Designing a minibinder against a plant phosphoethanolamine/phosphocholine phosphatase

The target is a phosphoethanolamine/phosphocholine phosphatase from flowering plants (Mesangiospermae), possibly just one domain of it. Its site combines a valine-rich strand, a largely hydrophobic helical face and loops bearing charged residues.

Target sequence: MASASAPEVVVVFDFDRTIIDWDSDDWVITKLGAADAFQRLRPTMRWNPLMDRMMAELHARGKTPEDIRDCLRSAPLDTHVVSAVKTAAALGCDLKVVSDANTFFIETVLAHHGVLGCFSEIVTNPASVDADGRLRISPFHDPASAPARLQPLP

Starting binder, 69 residues: MKKIYFMILTPEDDDDDEEIKKIIKELKEPLEKLAEYKAKKDKDIEVDIKYLKFNPSYIFDLFKLFNDD

All structures and outcomes here are computed predictions, and none has been measured experimentally.

At the start, the binder's first strand pairs with the target through backbone hydrogen bonds, from binder Met7 to target Val12 and from binder Leu9 to target Val10. Its first helix runs along target Leu91, Ala84 and His80 toward Asp21, while its second lies near target Val98. Each design alters the incumbent, the best binder so far, and its substitutions carry forward only if it displaces that incumbent.

1. With p.Lys2Ala + p.Leu31Glu, predicted affinity falls sharply. Binder Lys2 had no stable partner, and Leu31 only grazed target Phe13 and Ala84. The variant cannot be placed reliably, so we can only infer that a carboxylate is costly in this nonpolar spot.

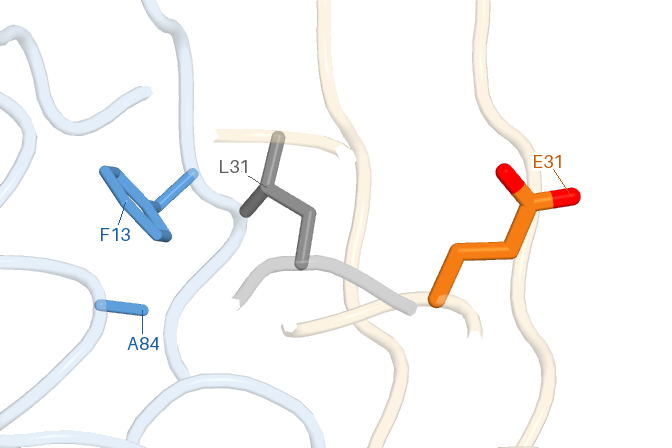
Binder p.Leu31Glu is overlaid on the earlier pose near target Phe13 and Ala84, with the old side chain gray, the new one orange and target residues blue. Dashes in these pictures mark polar contacts in a single prediction; the text follows the consensus of the predictions, so the two can differ.

2. The design p.Leu9Lys + p.Glu26Asn is predicted to bind more weakly. Both positions keep their respective target partners, Val10 and Leu91, but binder Leu62 and Phe66 leave target Val12. Lysine may suit the valine-rich strand less well than leucine, even with the backbone pairing intact.

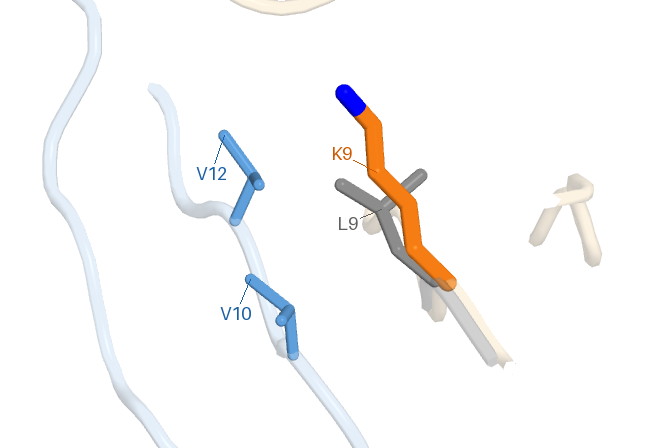
Binder p.Leu9Lys is shown with target Val10 and Val12.

3. Predicted affinity decreases with p.Lys2Arg + p.Phe6Asn. The binder's new arginine forms a salt bridge with target Asp23 but approaches the positive target Arg17. Binder Phe6 rested against target Phe13 and Thr18, which asparagine merely brushes, so lost hydrophobic packing is a plausible cost.

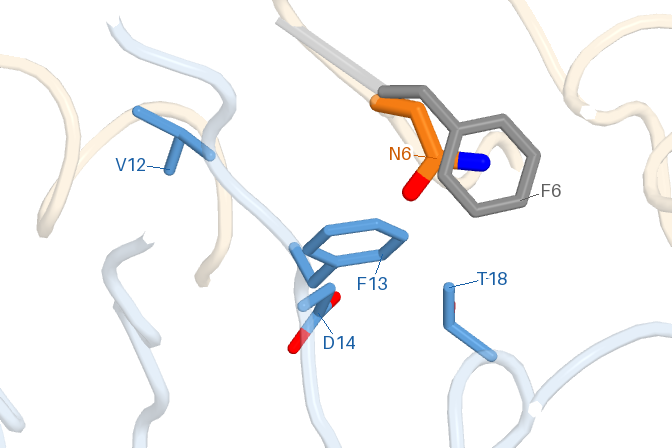
Binder p.Phe6Asn is shown with target Val12, Phe13, Asp14 and Thr18.

4. The pair p.Ile20Ala + p.Tyr37Trp is computed to be strongly unfavorable. Alanine scarcely reaches target Val9, the isoleucine's partner. Tryptophan stays against target His80 but, lacking a hydroxyl, loses the tyrosine's hydrogen bonds to target Asp21 and Asp78. Either loss could dominate.

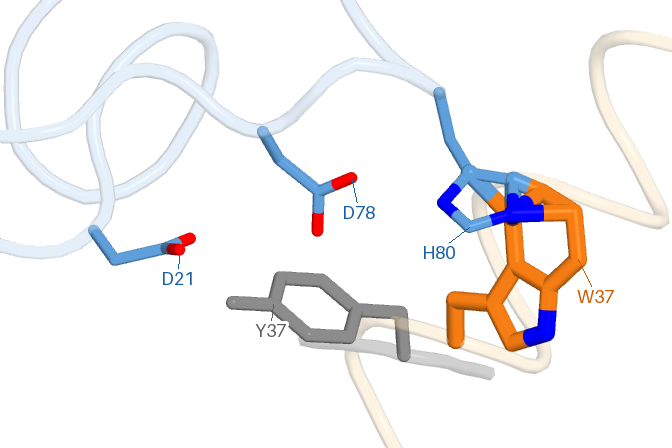
Binder p.Tyr37Trp appears with target Asp21, Asp78 and His80.

5. With p.Leu62Asp + p.Phe63Arg, predicted affinity is essentially unchanged, and the incumbent stays. These positions give up their packing against target Val12, Val98, Val123 and Phe140. The pose shifts, and binder Lys2 gains a salt bridge to target Asp23. Perhaps the second helix contributes little, or the rearrangement compensates.

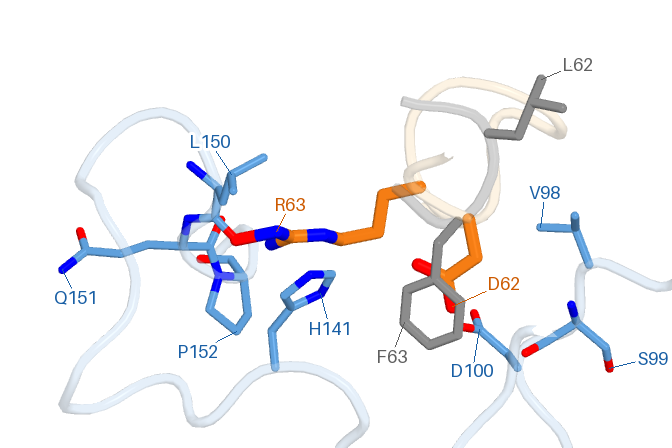
Binder p.Leu62Asp + p.Phe63Arg appears with target residues including Val98, Asp100 and His141.

6. The design p.Phe6Tyr + p.Leu34Gln comes out far behind in the prediction. Tyrosine still meets target Phe13 and Thr18, and glutamine still meets target His80 and Val81, but binder Tyr37 loses its hydrogen bond to target Asp78. Both substitutions put polar groups at packed positions, where shedding water may be costly.

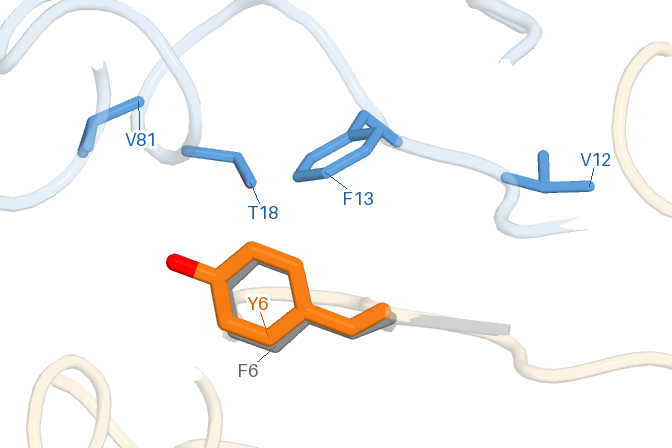
Binder p.Phe6Tyr is drawn with target Val12, Phe13, Thr18 and Val81.

7. For p.Pro30Tyr + p.Asn67Tyr, predicted affinity decreases greatly. Binder Tyr30 adds contact with target Ser83, and binder Tyr67 hydrogen-bonds to target Asp14 and the target Val98 backbone. However, the pose shifts and binder Phe66 leaves target Val12 and Asp14. Accommodating the rings may disturb the wider fit.

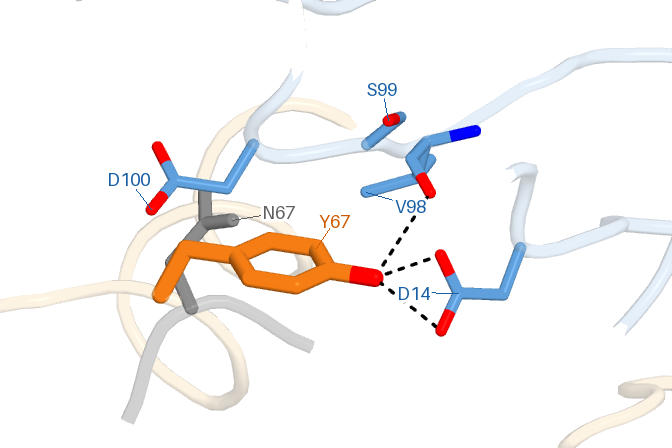
Binder p.Asn67Tyr is drawn with target Asp14, Val98, Ser99 and Asp100.

8. The combination p.Phe6Ser + p.Asn67Phe is computed to be unfavorable. Binder position 67 extends its contacts from target Asp100 to Asp14, Val98 and Ser99, while binder Ser6 keeps target Phe13 but loses Thr18. As in design 3, removing the strand's aromatic ring may be the cost.

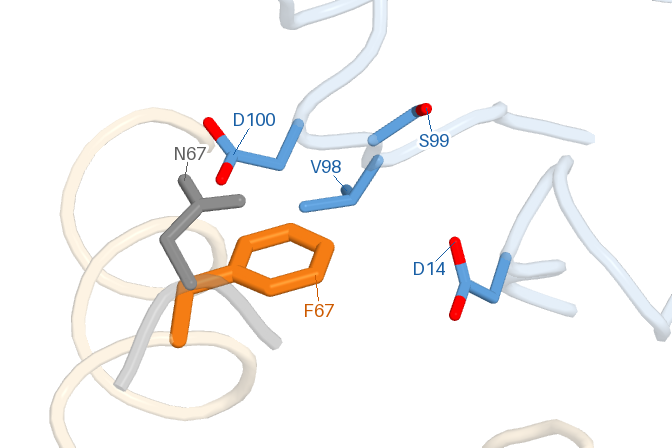
Binder p.Asn67Phe is shown with target Asp14, Val98, Ser99 and Asp100.

9. Predicted affinity falls with p.Lys41Trp + p.Ile45Arg. Tryptophan touches target Asp21 but cannot replace the lysine's salt bridge. Binder position 45, previously without a partner, now sets a positive charge against target Arg17. Both changes look electrostatically poor.

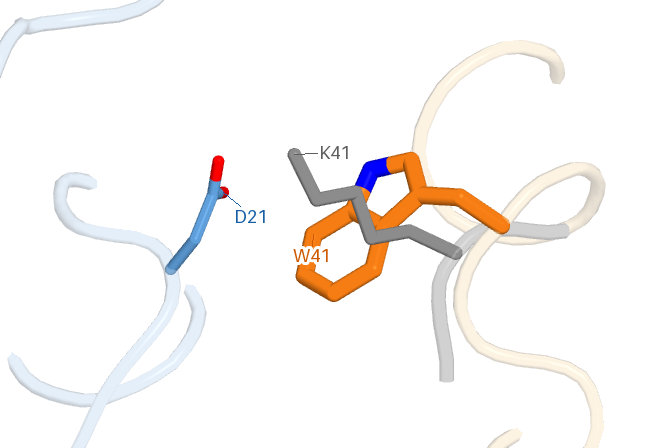
Binder p.Lys41Trp is shown with target Asp21.

10. The design p.Leu31Asn + p.Lys38Glu is predicted to bind far more weakly, and no reliable pose emerges. Binder Lys38 had formed a salt bridge with target Asp21 and hydrogen bonds to the target backbone at Thr18 and Ile20. Glutamate would probably be repelled there, though a polar residue at binder position 31 may also hurt.

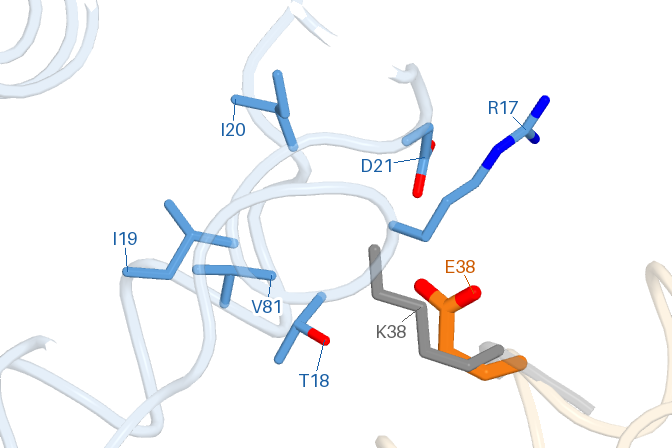
Binder p.Lys38Glu appears with target Arg17 through Asp21 and Val81.

11. The pair p.Phe6Leu + p.Ile8Met comes out behind in the prediction. Leucine retains contact with target Phe13 and Thr18, and methionine settles against target Val9, which isoleucine only skimmed. These contacts do not explain the decline.

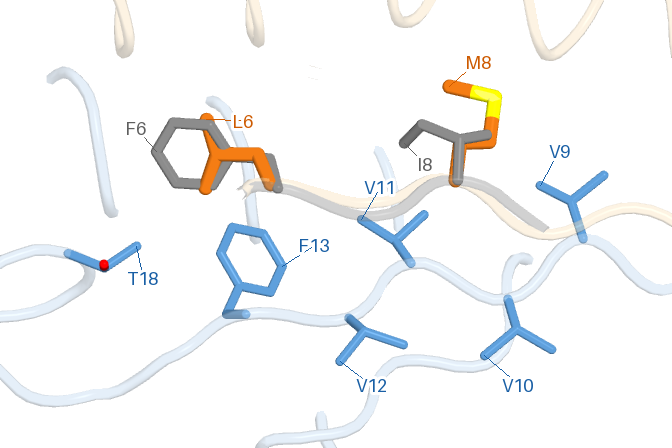
Binder p.Phe6Leu + p.Ile8Met appears with target Val9 through Phe13 and Thr18.

12. With p.Ile8Leu + p.Lys41Tyr, predicted affinity decreases. Binder position 8 remains marginal to the interface, while tyrosine gives up the salt bridge to target Asp21 and finds no other partner. Together with design 9, this suggests that the charge of binder Lys41 matters.

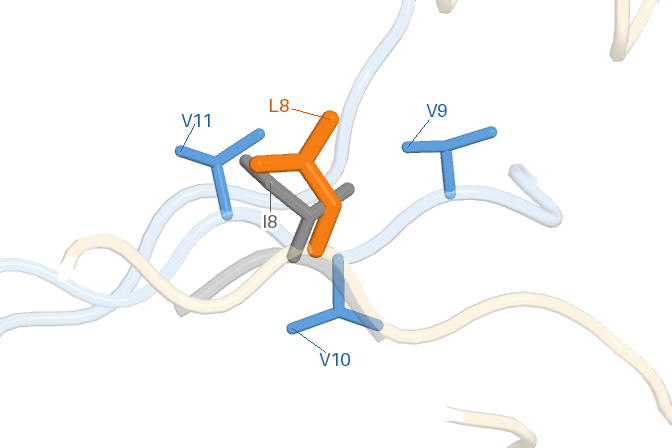
Binder p.Ile8Leu is drawn with target Val9, Val10 and Val11.

13. The combination p.Ile20Met + p.Lys38Gly is computed to be highly unfavorable. Methionine keeps target Val9 and adds Pro7, but glycine loses all the lysine's interactions, and binder Tyr37 no longer hydrogen-bonds to target Asp78. The missing lysine is the likelier cause, and glycine may also destabilize the helix.

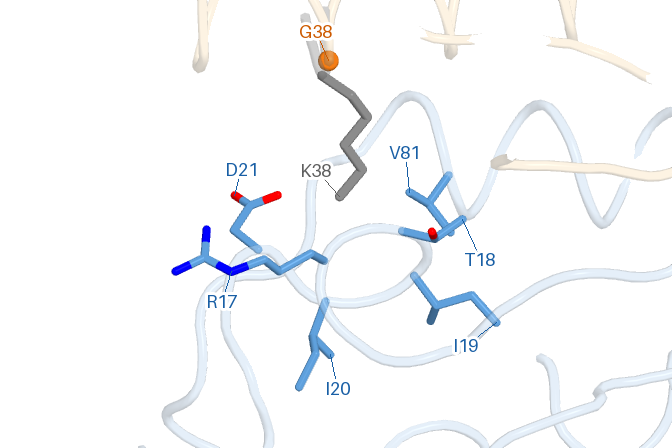
Binder p.Lys38Gly is drawn with target Arg17 through Asp21 and Val81.

14. With p.Asp14Ser + p.Leu52Arg, predicted affinity rises, and this design becomes the incumbent. Neither position has a stable target contact before or after, and binder Phe66 loses target Val12. The contacts offer no explanation, although an effect on the binder's own fold or charge is possible.

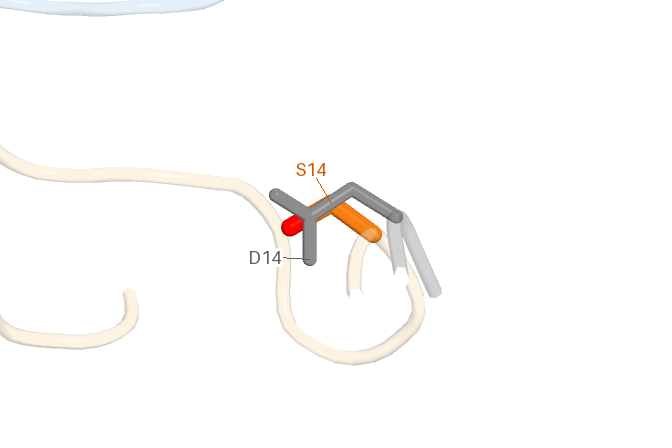
Binder p.Asp14Ser is shown with no target residue close enough to draw.

15. Against that incumbent, p.Met7Ile + p.Leu27Ser is predicted to bind much more weakly. Binder position 7 keeps its backbone bond to target Val12. Binder Leu27 had nestled among target Val11, Ala88, Leu91 and Cys93, whereas serine only grazes the last two, probably leaving a hydrophobic hollow unfilled. Binder Tyr37 also loses its hydrogen bond to target Asp21.

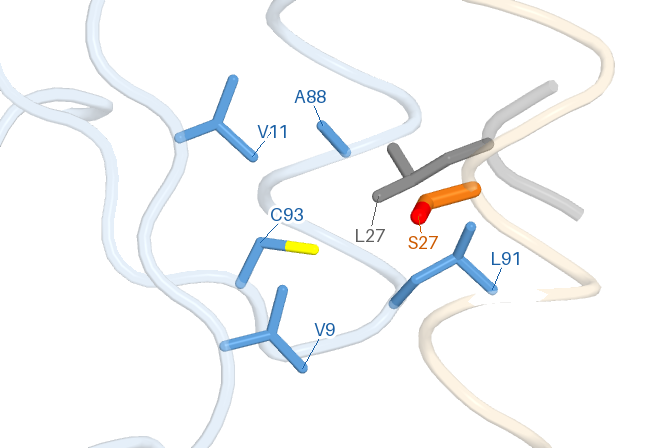
Binder p.Leu27Ser is shown with target Val9, Val11, Ala88, Leu91 and Cys93.

16. Predicted affinity falls with p.Lys38Trp + p.Tyr58Leu. Tryptophan preserves a hydrogen bond to the target Thr18 backbone and lies along the loop, but forfeits the salt bridge to target Asp21. Binder Tyr37 also loses its bond to target Asp78. Binder position 58 has no stable partner in either form, which again points toward the lost lysine.

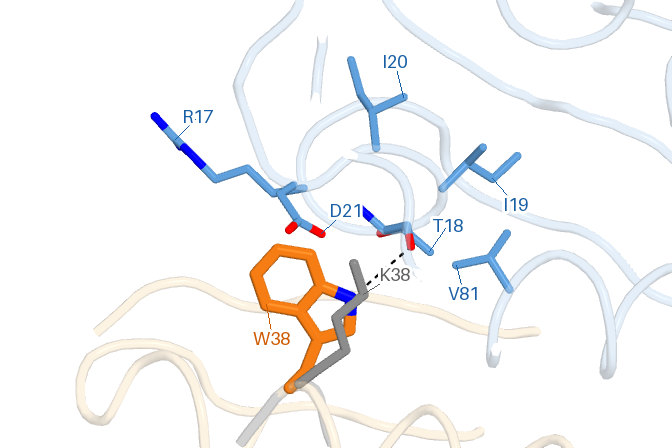
Binder p.Lys38Trp appears with target Arg17 through Asp21 and Val81.

17. The design p.Tyr5Ile + p.Leu31Phe comes out ahead in the prediction and becomes the incumbent. Binder position 5 stays peripheral. Where binder Leu31 only brushed target Ala84, phenylalanine fits against target Val11, Phe13 and Ala84, and binder Ile8 now engages target Val11. Better filling of a nonpolar pocket is the likely reason, consistent with the polar replacements in designs 1 and 10, though neither substitution is tested alone.

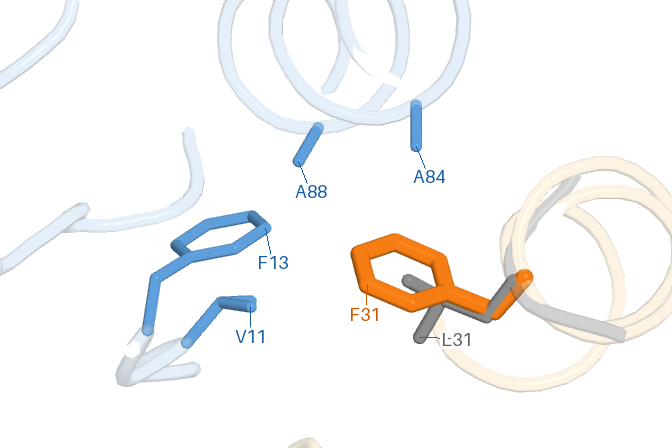
Binder p.Leu31Phe appears with target Val11, Phe13, Ala84 and Ala88.

18. With p.Met7Asn + p.Asp13Gly, predicted affinity increases, and both substitutions are kept. Asparagine preserves the backbone bond to target Val12, and binder position 13 still has no stable partner. Elsewhere, binder Ile24 gains target Val9 and binder Leu65 gains target Val12, so the benefit may come indirectly through repacking.

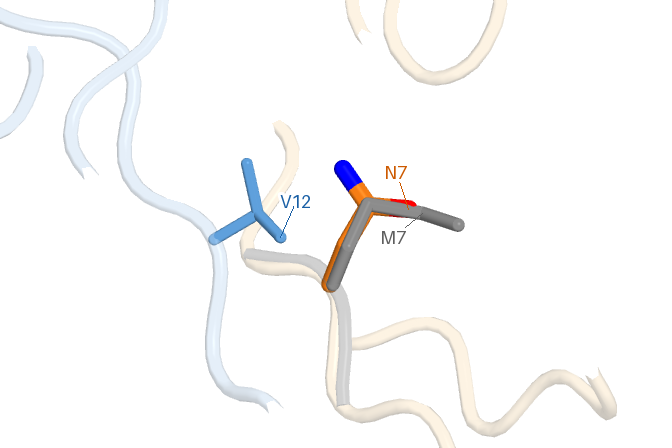
Binder p.Met7Asn is drawn with target Val12.

Design 18 is the best overall. It carries p.Tyr5Ile + p.Met7Asn + p.Asp13Gly + p.Asp14Ser + p.Leu31Phe + p.Leu52Arg, has a confidently modelled interface and is predicted to bind far more tightly than the starting binder.

Final binder: MKKIIFNILTPEGSDDDEEIKKIIKELKEPFEKLAEYKAKKDKDIEVDIKYRKFNPSYIFDLFKLFNDD

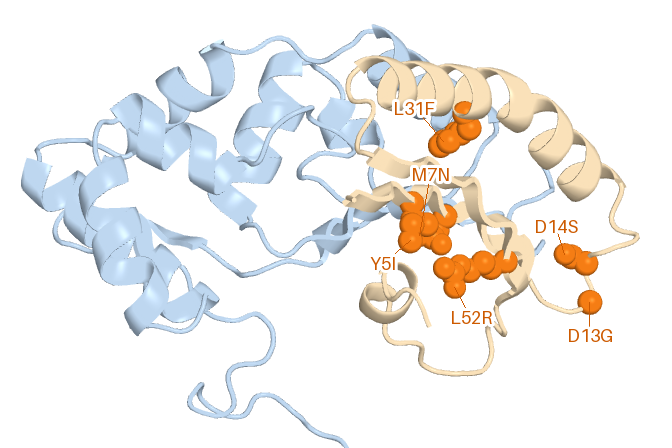
The final complex shows the target in pale blue and the binder in pale orange, with side chains that differ from the start as orange spheres.

For this target, the predictions favor a paired strand flanked by hydrophobic packing and a polar anchor, although the paired substitutions leave individual roles inferred. Binder positions 7 and 9 supply backbone bonds to target Val12 and Val10, with side-chain latitude at 7 and leucine preferred to lysine at 9. Phenylalanine is favored at binder positions 6 and 31, both against target Phe13. Binder Ile20, Leu27 and Leu34 provide the aliphatic surface that meets the target's strand and helix. Near target Asp21, the predictions favor a hydrogen-bonding tyrosine at binder position 37 and positive lysines at 38 and 41.

They disfavor small or polar residues at the hydrophobic positions, removal or reversal of those lysine charges, and added bulk that disturbs the pose. Binder positions 62 and 63 appear more forgiving. Changes away from the interface can improve predicted affinity, whereas extra contacts alone do not guarantee it.